The target was a phage portal protein, or possibly one domain of it. The site was a largely helical surface with adjoining loops, and the binder was an antibody Fv.

Target sequence: MVSGLKAFLKQNKKGEETKDVLLPSFEEPVKIRVLSAREADLINDRCFVNKPGRNGRQERVFDGVKYNREICIASIVVPDLNDKELQDSYGTMGASELFGTMFNWGESALILEAVTELSGINQTFQDKVDEAKN

Starting Fv: VH: QITLKESGPTLVKPTQTLTLTCTVSGFSVSDYEVNWIRQPPGKALEWLGVIFPLGLKFYNAAFMSRLTITKDNSKNQVVLTMNNMDPVDTATYYCARLSPLDDDEEFDYWGQGTLVTVSS VL: DIQMTQSPSSLSASVGDRVTITCKASQDIYNHLAWYQQKPGKAPKLLIYDASSRATGVPDRFSGSGYGTDFTFTISSLQPEDIATYFCQQEREPSLTFGQGTKLEIK

Residues are numbered sequentially along each chain, not by an antibody scheme. The site included target Gly100, Thr101, Trp105, Gly106, Ala109 and Glu113 in helices, and Pro24, Phe103 and Asn104 in loops. Each round was compared with the parent, the best design up to that point. All structures and effects came from comparing computed models, and none was measured.

Round 1 combined heavy-chain Asn35 to Ile, Gly55 to Thr and Leu98 to Glu with light-chain Tyr30 to Ala. The Gly55 backbone had hydrogen-bonded to target Glu113, and Tyr30 had rested against target Glu97 and Gly100; the others had no steady contact. Predicted recognition was far poorer than the parent's. No reliable pose emerged, and no single replacement could be blamed.

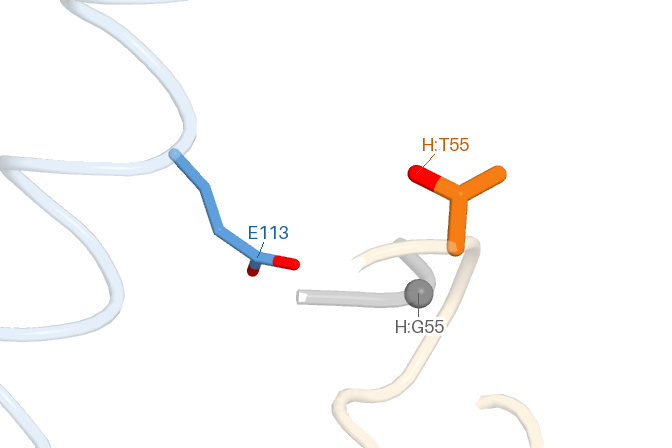
Heavy-chain Gly55 to Thr is overlaid on the parent's pose near target Glu113, with the old residue gray, the new orange and the target blue. The close-ups each come from a single predicted structure, whose polar contacts are dashed; the text follows the consensus of the predictions, so the two can differ.

Round 2 changed heavy-chain Ser99, a CDR-H3 residue without a steady contact, to Phe. Modelled binding surpassed that of the parent, and the replacement was kept. The ring lay against target Trp105 and Gly106, probably covering surface that serine could not reach. Heavy-chain Val50 also met Trp105, while light-chain Tyr30 left target Glu97.

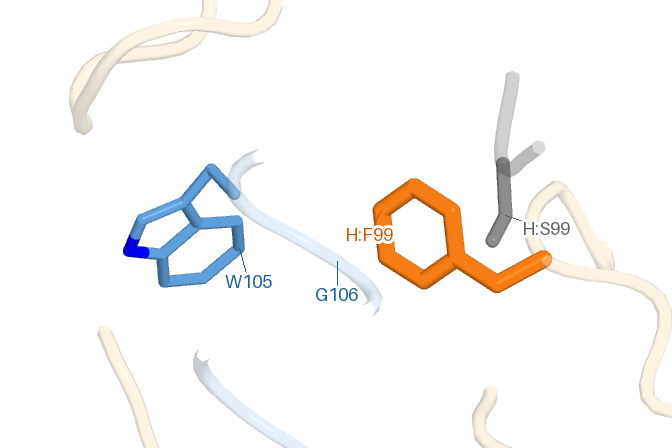
Heavy-chain Ser99 to Phe is shown with target Trp105 and Gly106.

Round 3 changed light-chain Glu91, whose backbone bonded to that of target Trp105, to Gln. Predicted binding remained comparable, and the parent stayed. Gln91 only grazed Trp105, but the charge here seemed to matter little.

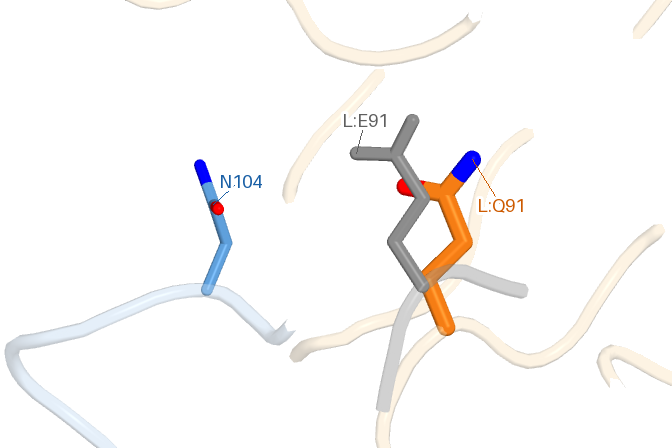
Light-chain Glu91 to Gln is shown beside target Asn104.

Round 4 changed heavy-chain Leu54 to Ala in CDR-H2. The leucine had touched target Glu113 and Glu117, with a backbone hydrogen bond to Glu113. Computed binding decreased. Alanine kept the Glu113 contacts but lost Glu117, suggesting that side-chain reach mattered. A new contact between heavy-chain Leu101 and target Leu110 did not compensate.

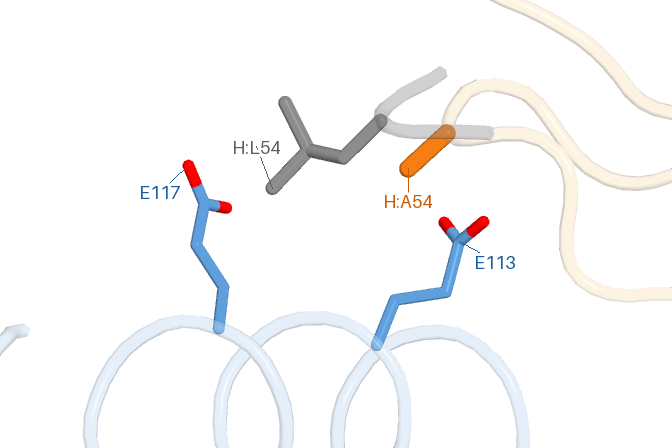
Heavy-chain Leu54 to Ala is shown with target Glu113 and Glu117.

Round 5 combined heavy-chain Phe99 to Thr with light-chain His32 to Tyr, Asp50 to Ala and Pro94 to Phe. Phe99 and Pro94 had both touched target Trp105, His32 had bonded to the backbone of target Gly100 and Phe103, and Asp50 had no steady partner. The set was predicted to weaken binding greatly. It gave no dependable pose, perhaps because several neighbouring contacts were disturbed together.

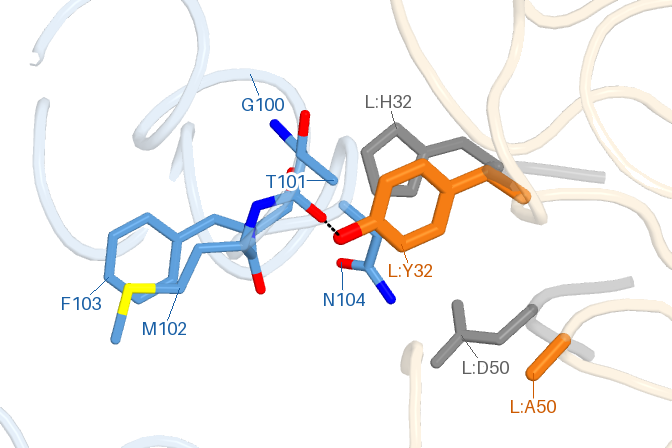
Light-chain His32 to Tyr and Asp50 to Ala are shown with target Gly100 through Asn104.

Round 6 changed light-chain His32 to Lys. Besides its hydrogen bonds, this CDR-L1 histidine had leaned on target Thr101 and Asn104. Predicted recognition was far poorer. The complex could not be placed reliably; a flexible lysine probably could not reproduce the ring's hydrogen-bond geometry.

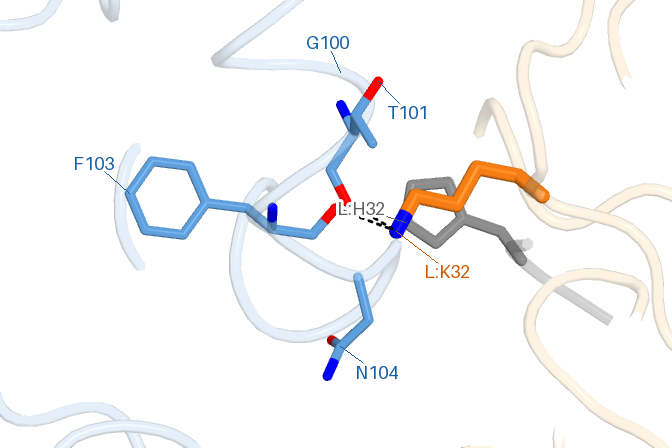
Light-chain His32 to Lys is shown with target Gly100, Thr101, Phe103 and Asn104.

Round 7 changed light-chain Tyr30, which covered target Gly100, to Asn. Modelled binding trailed that of the parent. Asparagine only brushed target Gly100 and Thr101, so a broad ring seemed better suited to the backbone that glycine leaves exposed.

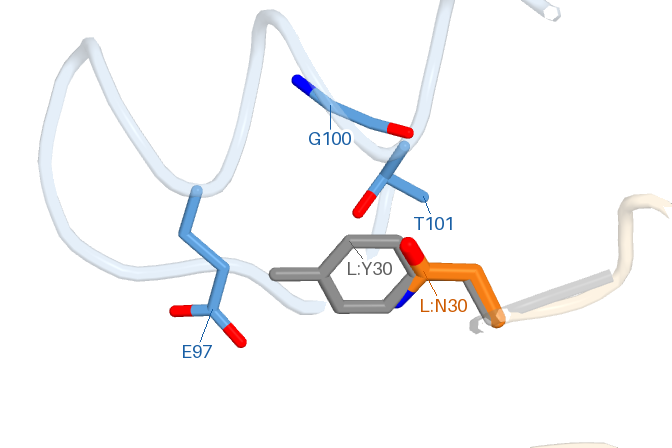
Light-chain Tyr30 to Asn is shown with target Glu97, Gly100 and Thr101.

Round 8 changed heavy-chain Phe52, seated against target Trp105, Ala109 and Leu110, to Arg. Predicted binding deteriorated sharply. No trustworthy pose remained, plausibly because this nonpolar patch could not accommodate a charge.

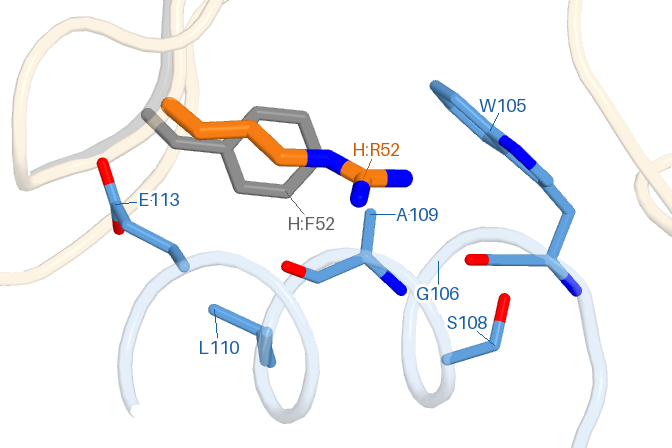
Heavy-chain Phe52 to Arg is overlaid on the parent's pose near target Trp105, Ala109 and Leu110.

Round 9 changed heavy-chain Phe58, which touched target Trp105 and Val129, to Glu. The computed result was a large decrease in binding. The pose was uncertain, but a carboxylate beside those hydrophobic residues was a likely cost.

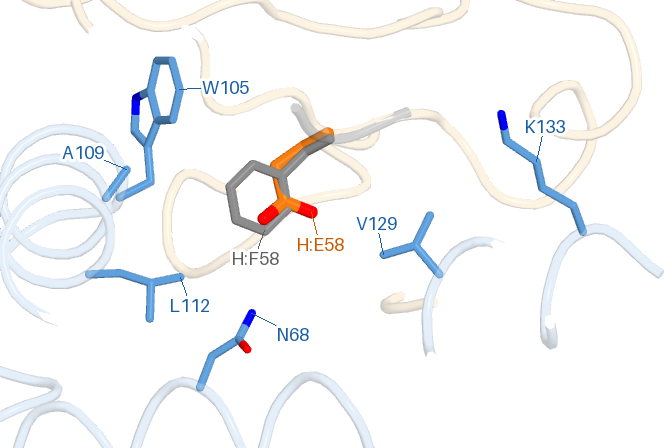
Heavy-chain Phe58 to Glu is shown with target Trp105, Leu112 and Val129.

Round 10 combined heavy-chain Leu56 to Val, Phe58 to Tyr and Leu101 to Phe with light-chain Pro94 to Phe. Leu56 had contacted target Leu112, Glu113 and Phe125, Phe58 and Pro94 had met target Trp105, and Leu101 had skimmed target Leu22, Pro24 and Leu110. The set was predicted to weaken binding greatly. Without a reliable pose, the cause remained unresolved.

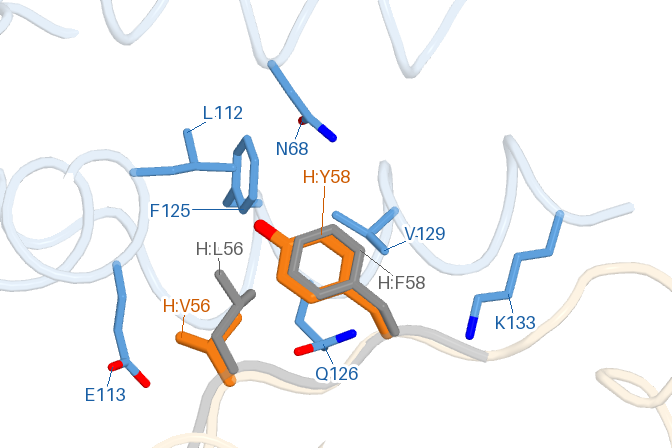
Heavy-chain Leu56 to Val and Phe58 to Tyr are overlaid on the parent's pose near target Leu112, Glu113, Phe125 and Val129.

Round 11 combined heavy-chain Leu54 to Lys and Leu101 to Val with light-chain His32 to Arg and Glu91 to Gln. On the target, Leu54 had touched Glu113 and Glu117, Leu101 had grazed the Pro24 area, His32 had engaged Gly100 and Phe103, and Glu91 had bonded to Trp105. Predicted recognition was about equal to that of the parent, which stayed. Lys54 formed a salt bridge with target Glu117, and Arg32 bonded to the backbone of target Gly100, Thr101 and Phe103; Val101 and Gln91 made only faint contact. Positive charge alone therefore seemed not to explain round 6, although gains here could have masked losses.

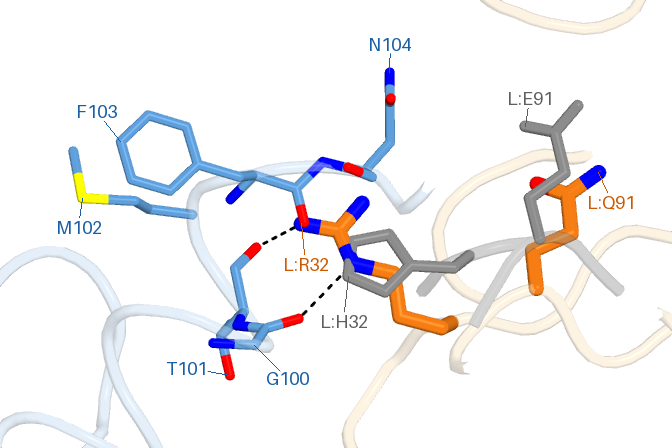
Light-chain His32 to Arg and Glu91 to Gln are shown with target Gly100 through Asn104.

Round 12 combined heavy-chain Phe58 to Ser, Asp102 to His and Asp108 to Ala with light-chain Glu91 to Gln. Phe58 had touched target Trp105 and Val129, Glu91 had bonded to Trp105, and neither aspartate had a steady contact. Modelled binding surpassed the parent's, and all four were carried forward. Ser58 still touched Trp105, Gln91 kept the backbone bond, His102 grazed target Pro24, and Ala108 had no steady partner. Heavy-chain Leu56, Phe99 and Leu101 gained target Ala109, Asn104 and Leu110 respectively, while heavy-chain Phe52 lost Leu110. Shedding negative charge may have suited this glutamate-bearing site, but no single replacement could be credited.

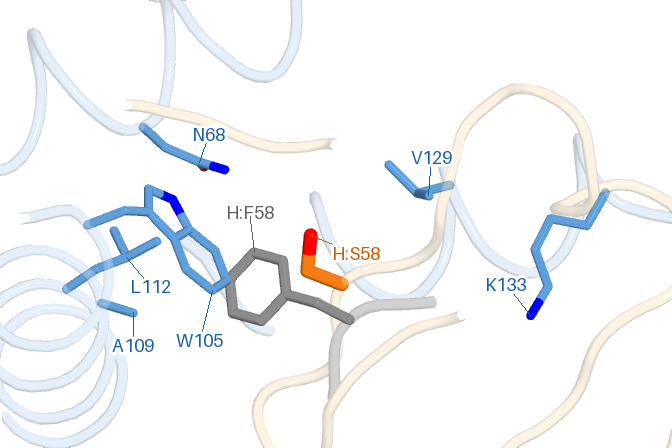
Heavy-chain Phe58 to Ser is shown with target Trp105, Ala109 and Val129.

Round 13 changed heavy-chain Pro100, which scarcely reached target Pro24, to His. Predicted binding improved, and this became the parent. The histidine settled against Pro24, probably helped by the favorable fit of aromatic rings on proline. Heavy-chain Leu101 moved from target Leu110 to Glu107.

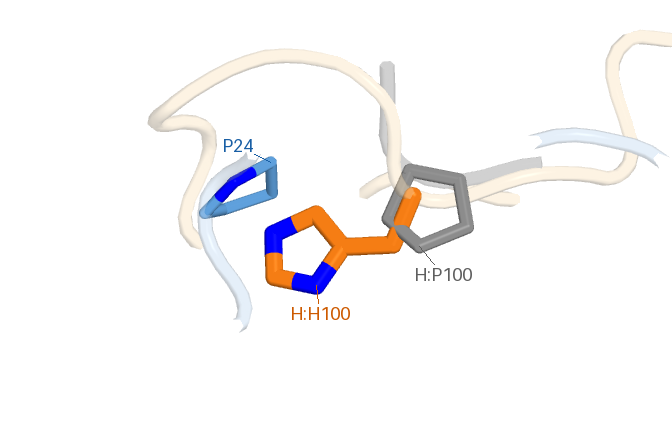
Heavy-chain Pro100 to His is shown with target Pro24.

Round 14 combined heavy-chain Phe99 to Pro, Leu101 to Val and His102 to Asn with light-chain Gln91 to Glu. Phe99 and Leu101 had covered target Asn104 through Glu107, His102 had brushed target Pro24, and Gln91 had bonded to target Trp105. Computed binding showed a large decrease. No dependable pose emerged; losing the Phe99 ring was a plausible cause, though not an isolated one.

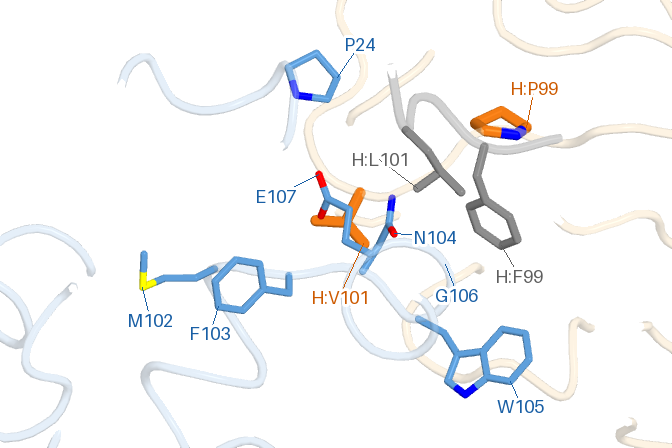
Heavy-chain Leu101 to Val and Phe99 to Pro are overlaid on the parent's pose near target Pro24 and Asn104 through Glu107.

Round 15 combined heavy-chain Phe52 to Asn and Phe99 to His with light-chain Tyr30 to Leu and Arg92 to Trp. Both phenylalanines had met target Trp105 and Gly106, Tyr30 had covered target Glu97, Gly100 and Thr101, and Arg92 had sat near the like charge of target Arg69. The set was predicted to weaken binding greatly. The pose was unresolved, and lost aromatic packing may have outweighed any relief of repulsion.

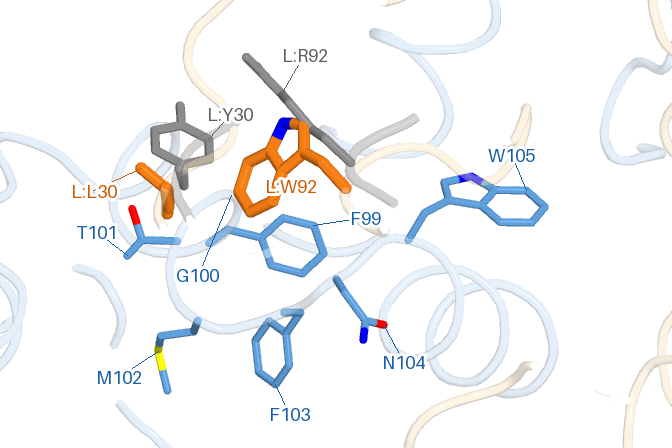
Light-chain Tyr30 to Leu and Arg92 to Trp are overlaid on the parent's pose near target Phe99 through Trp105.

Round 16 combined heavy-chain His100 to Pro, Leu101 to Val and His102 to Lys with light-chain His32 to Phe. The heavy-chain trio had contacted target Pro24, Gly106 and Glu107, and His32 had bonded to the target backbone. Predicted recognition was far poorer. Pro100 only grazed Pro24, though Val101 lay against it and Lys102 formed a salt bridge with target Glu27. Phe32 retained packing but could not hydrogen-bond, which probably contributed, as did perhaps contacts lost by heavy-chain Phe99 and light-chain Tyr30 and Glu93.

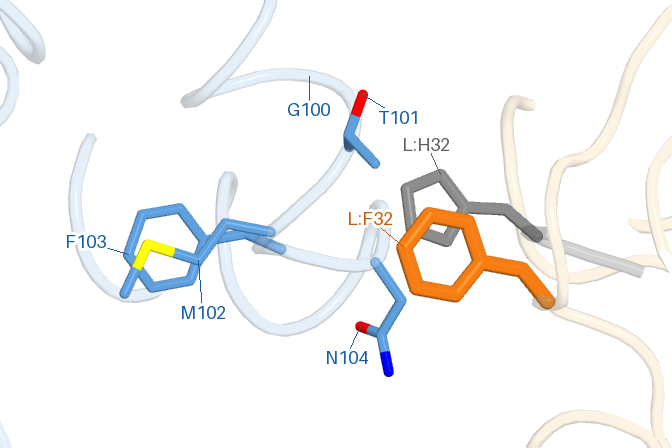
Light-chain His32 to Phe is shown with target Gly100 through Asn104.

Round 17 combined heavy-chain Leu54 to Val, Ser58 to Asn, Tyr59 to Arg and Phe99 to Trp. On the target, Leu54 had met Glu113 and Glu117, Ser58 had touched Trp105, and Phe99 had covered Asn104 through Gly106; Tyr59 had no steady contact. Modelled binding trailed the parent's by a wide margin. The pose shifted, and the backbone bonds from heavy-chain positions 54 to 56 to target Glu113 disappeared. Trp99 bonded to target Asn104 and reached Pro24 and Glu107, but neither it nor Asn58 held Trp105. The bulkier ring or the branched valine may have displaced CDR-H2.

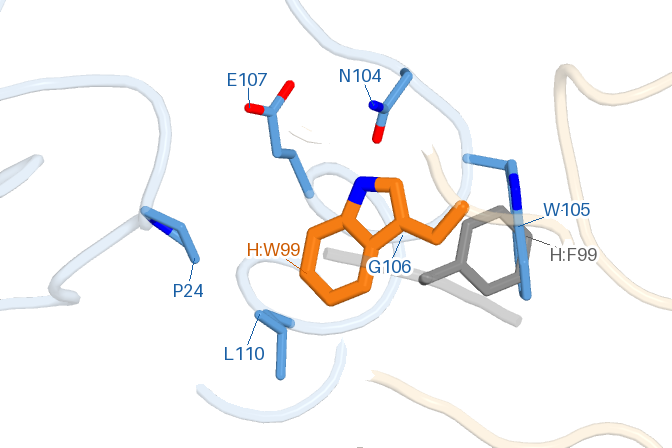
Heavy-chain Phe99 to Trp is shown with target Pro24, Asn104 through Glu107, and Leu110.

The best design came from round 13 and was predicted to bind far better than the start, with a confidently modelled interface. It carried heavy-chain Phe58 to Ser, Ser99 to Phe, Pro100 to His, Asp102 to His and Asp108 to Ala, plus light-chain Glu91 to Gln.

Final Fv: VH: QITLKESGPTLVKPTQTLTLTCTVSGFSVSDYEVNWIRQPPGKALEWLGVIFPLGLKSYNAAFMSRLTITKDNSKNQVVLTMNNMDPVDTATYYCARLFHLHDDEEFAYWGQGTLVTVSS VL: DIQMTQSPSSLSASVGDRVTITCKASQDIYNHLAWYQQKPGKAPKLLIYDASSRATGVPDRFSGSGYGTDFTFTISSLQPEDIATYFCQQQREPSLTFGQGTKLEIK

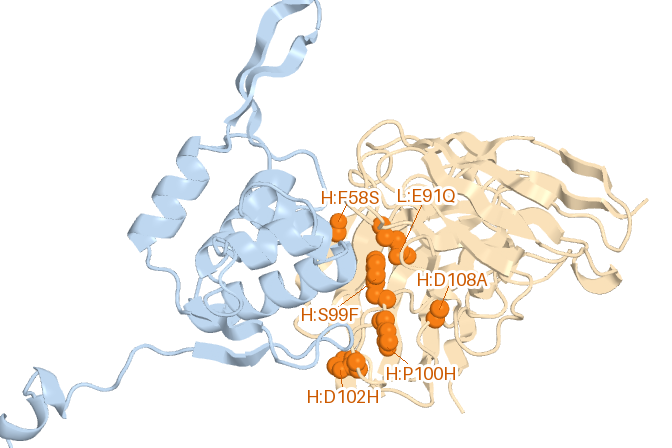
The final complex is shown with the target pale blue, the binder pale orange and the side chains that differ from the start as orange spheres.

The predictions favored a nonpolar enclosure for target Trp105, built from heavy-chain Val50, Phe52 and Phe99 and light-chain Pro94 and Leu96. On one side, they favored backbone bonds from heavy-chain positions 54 to 56 to target Glu113, with a side chain at 54 long enough to reach target Glu117. On the other, they favored a ring at light-chain position 30 and a residue at 32 able to hydrogen-bond to the target backbone, histidine or possibly arginine. Histidine at heavy-chain position 100 suited target Pro24, and a less acidic CDR-H3 may have helped. The clearest things to avoid were Arg at heavy-chain 52, Glu at heavy-chain 58, Lys at light-chain 32, and shorter side chains at heavy-chain 54 or light-chain 30. Every variant that replaced heavy-chain Phe99 was also predicted to fare far worse, though always alongside other replacements.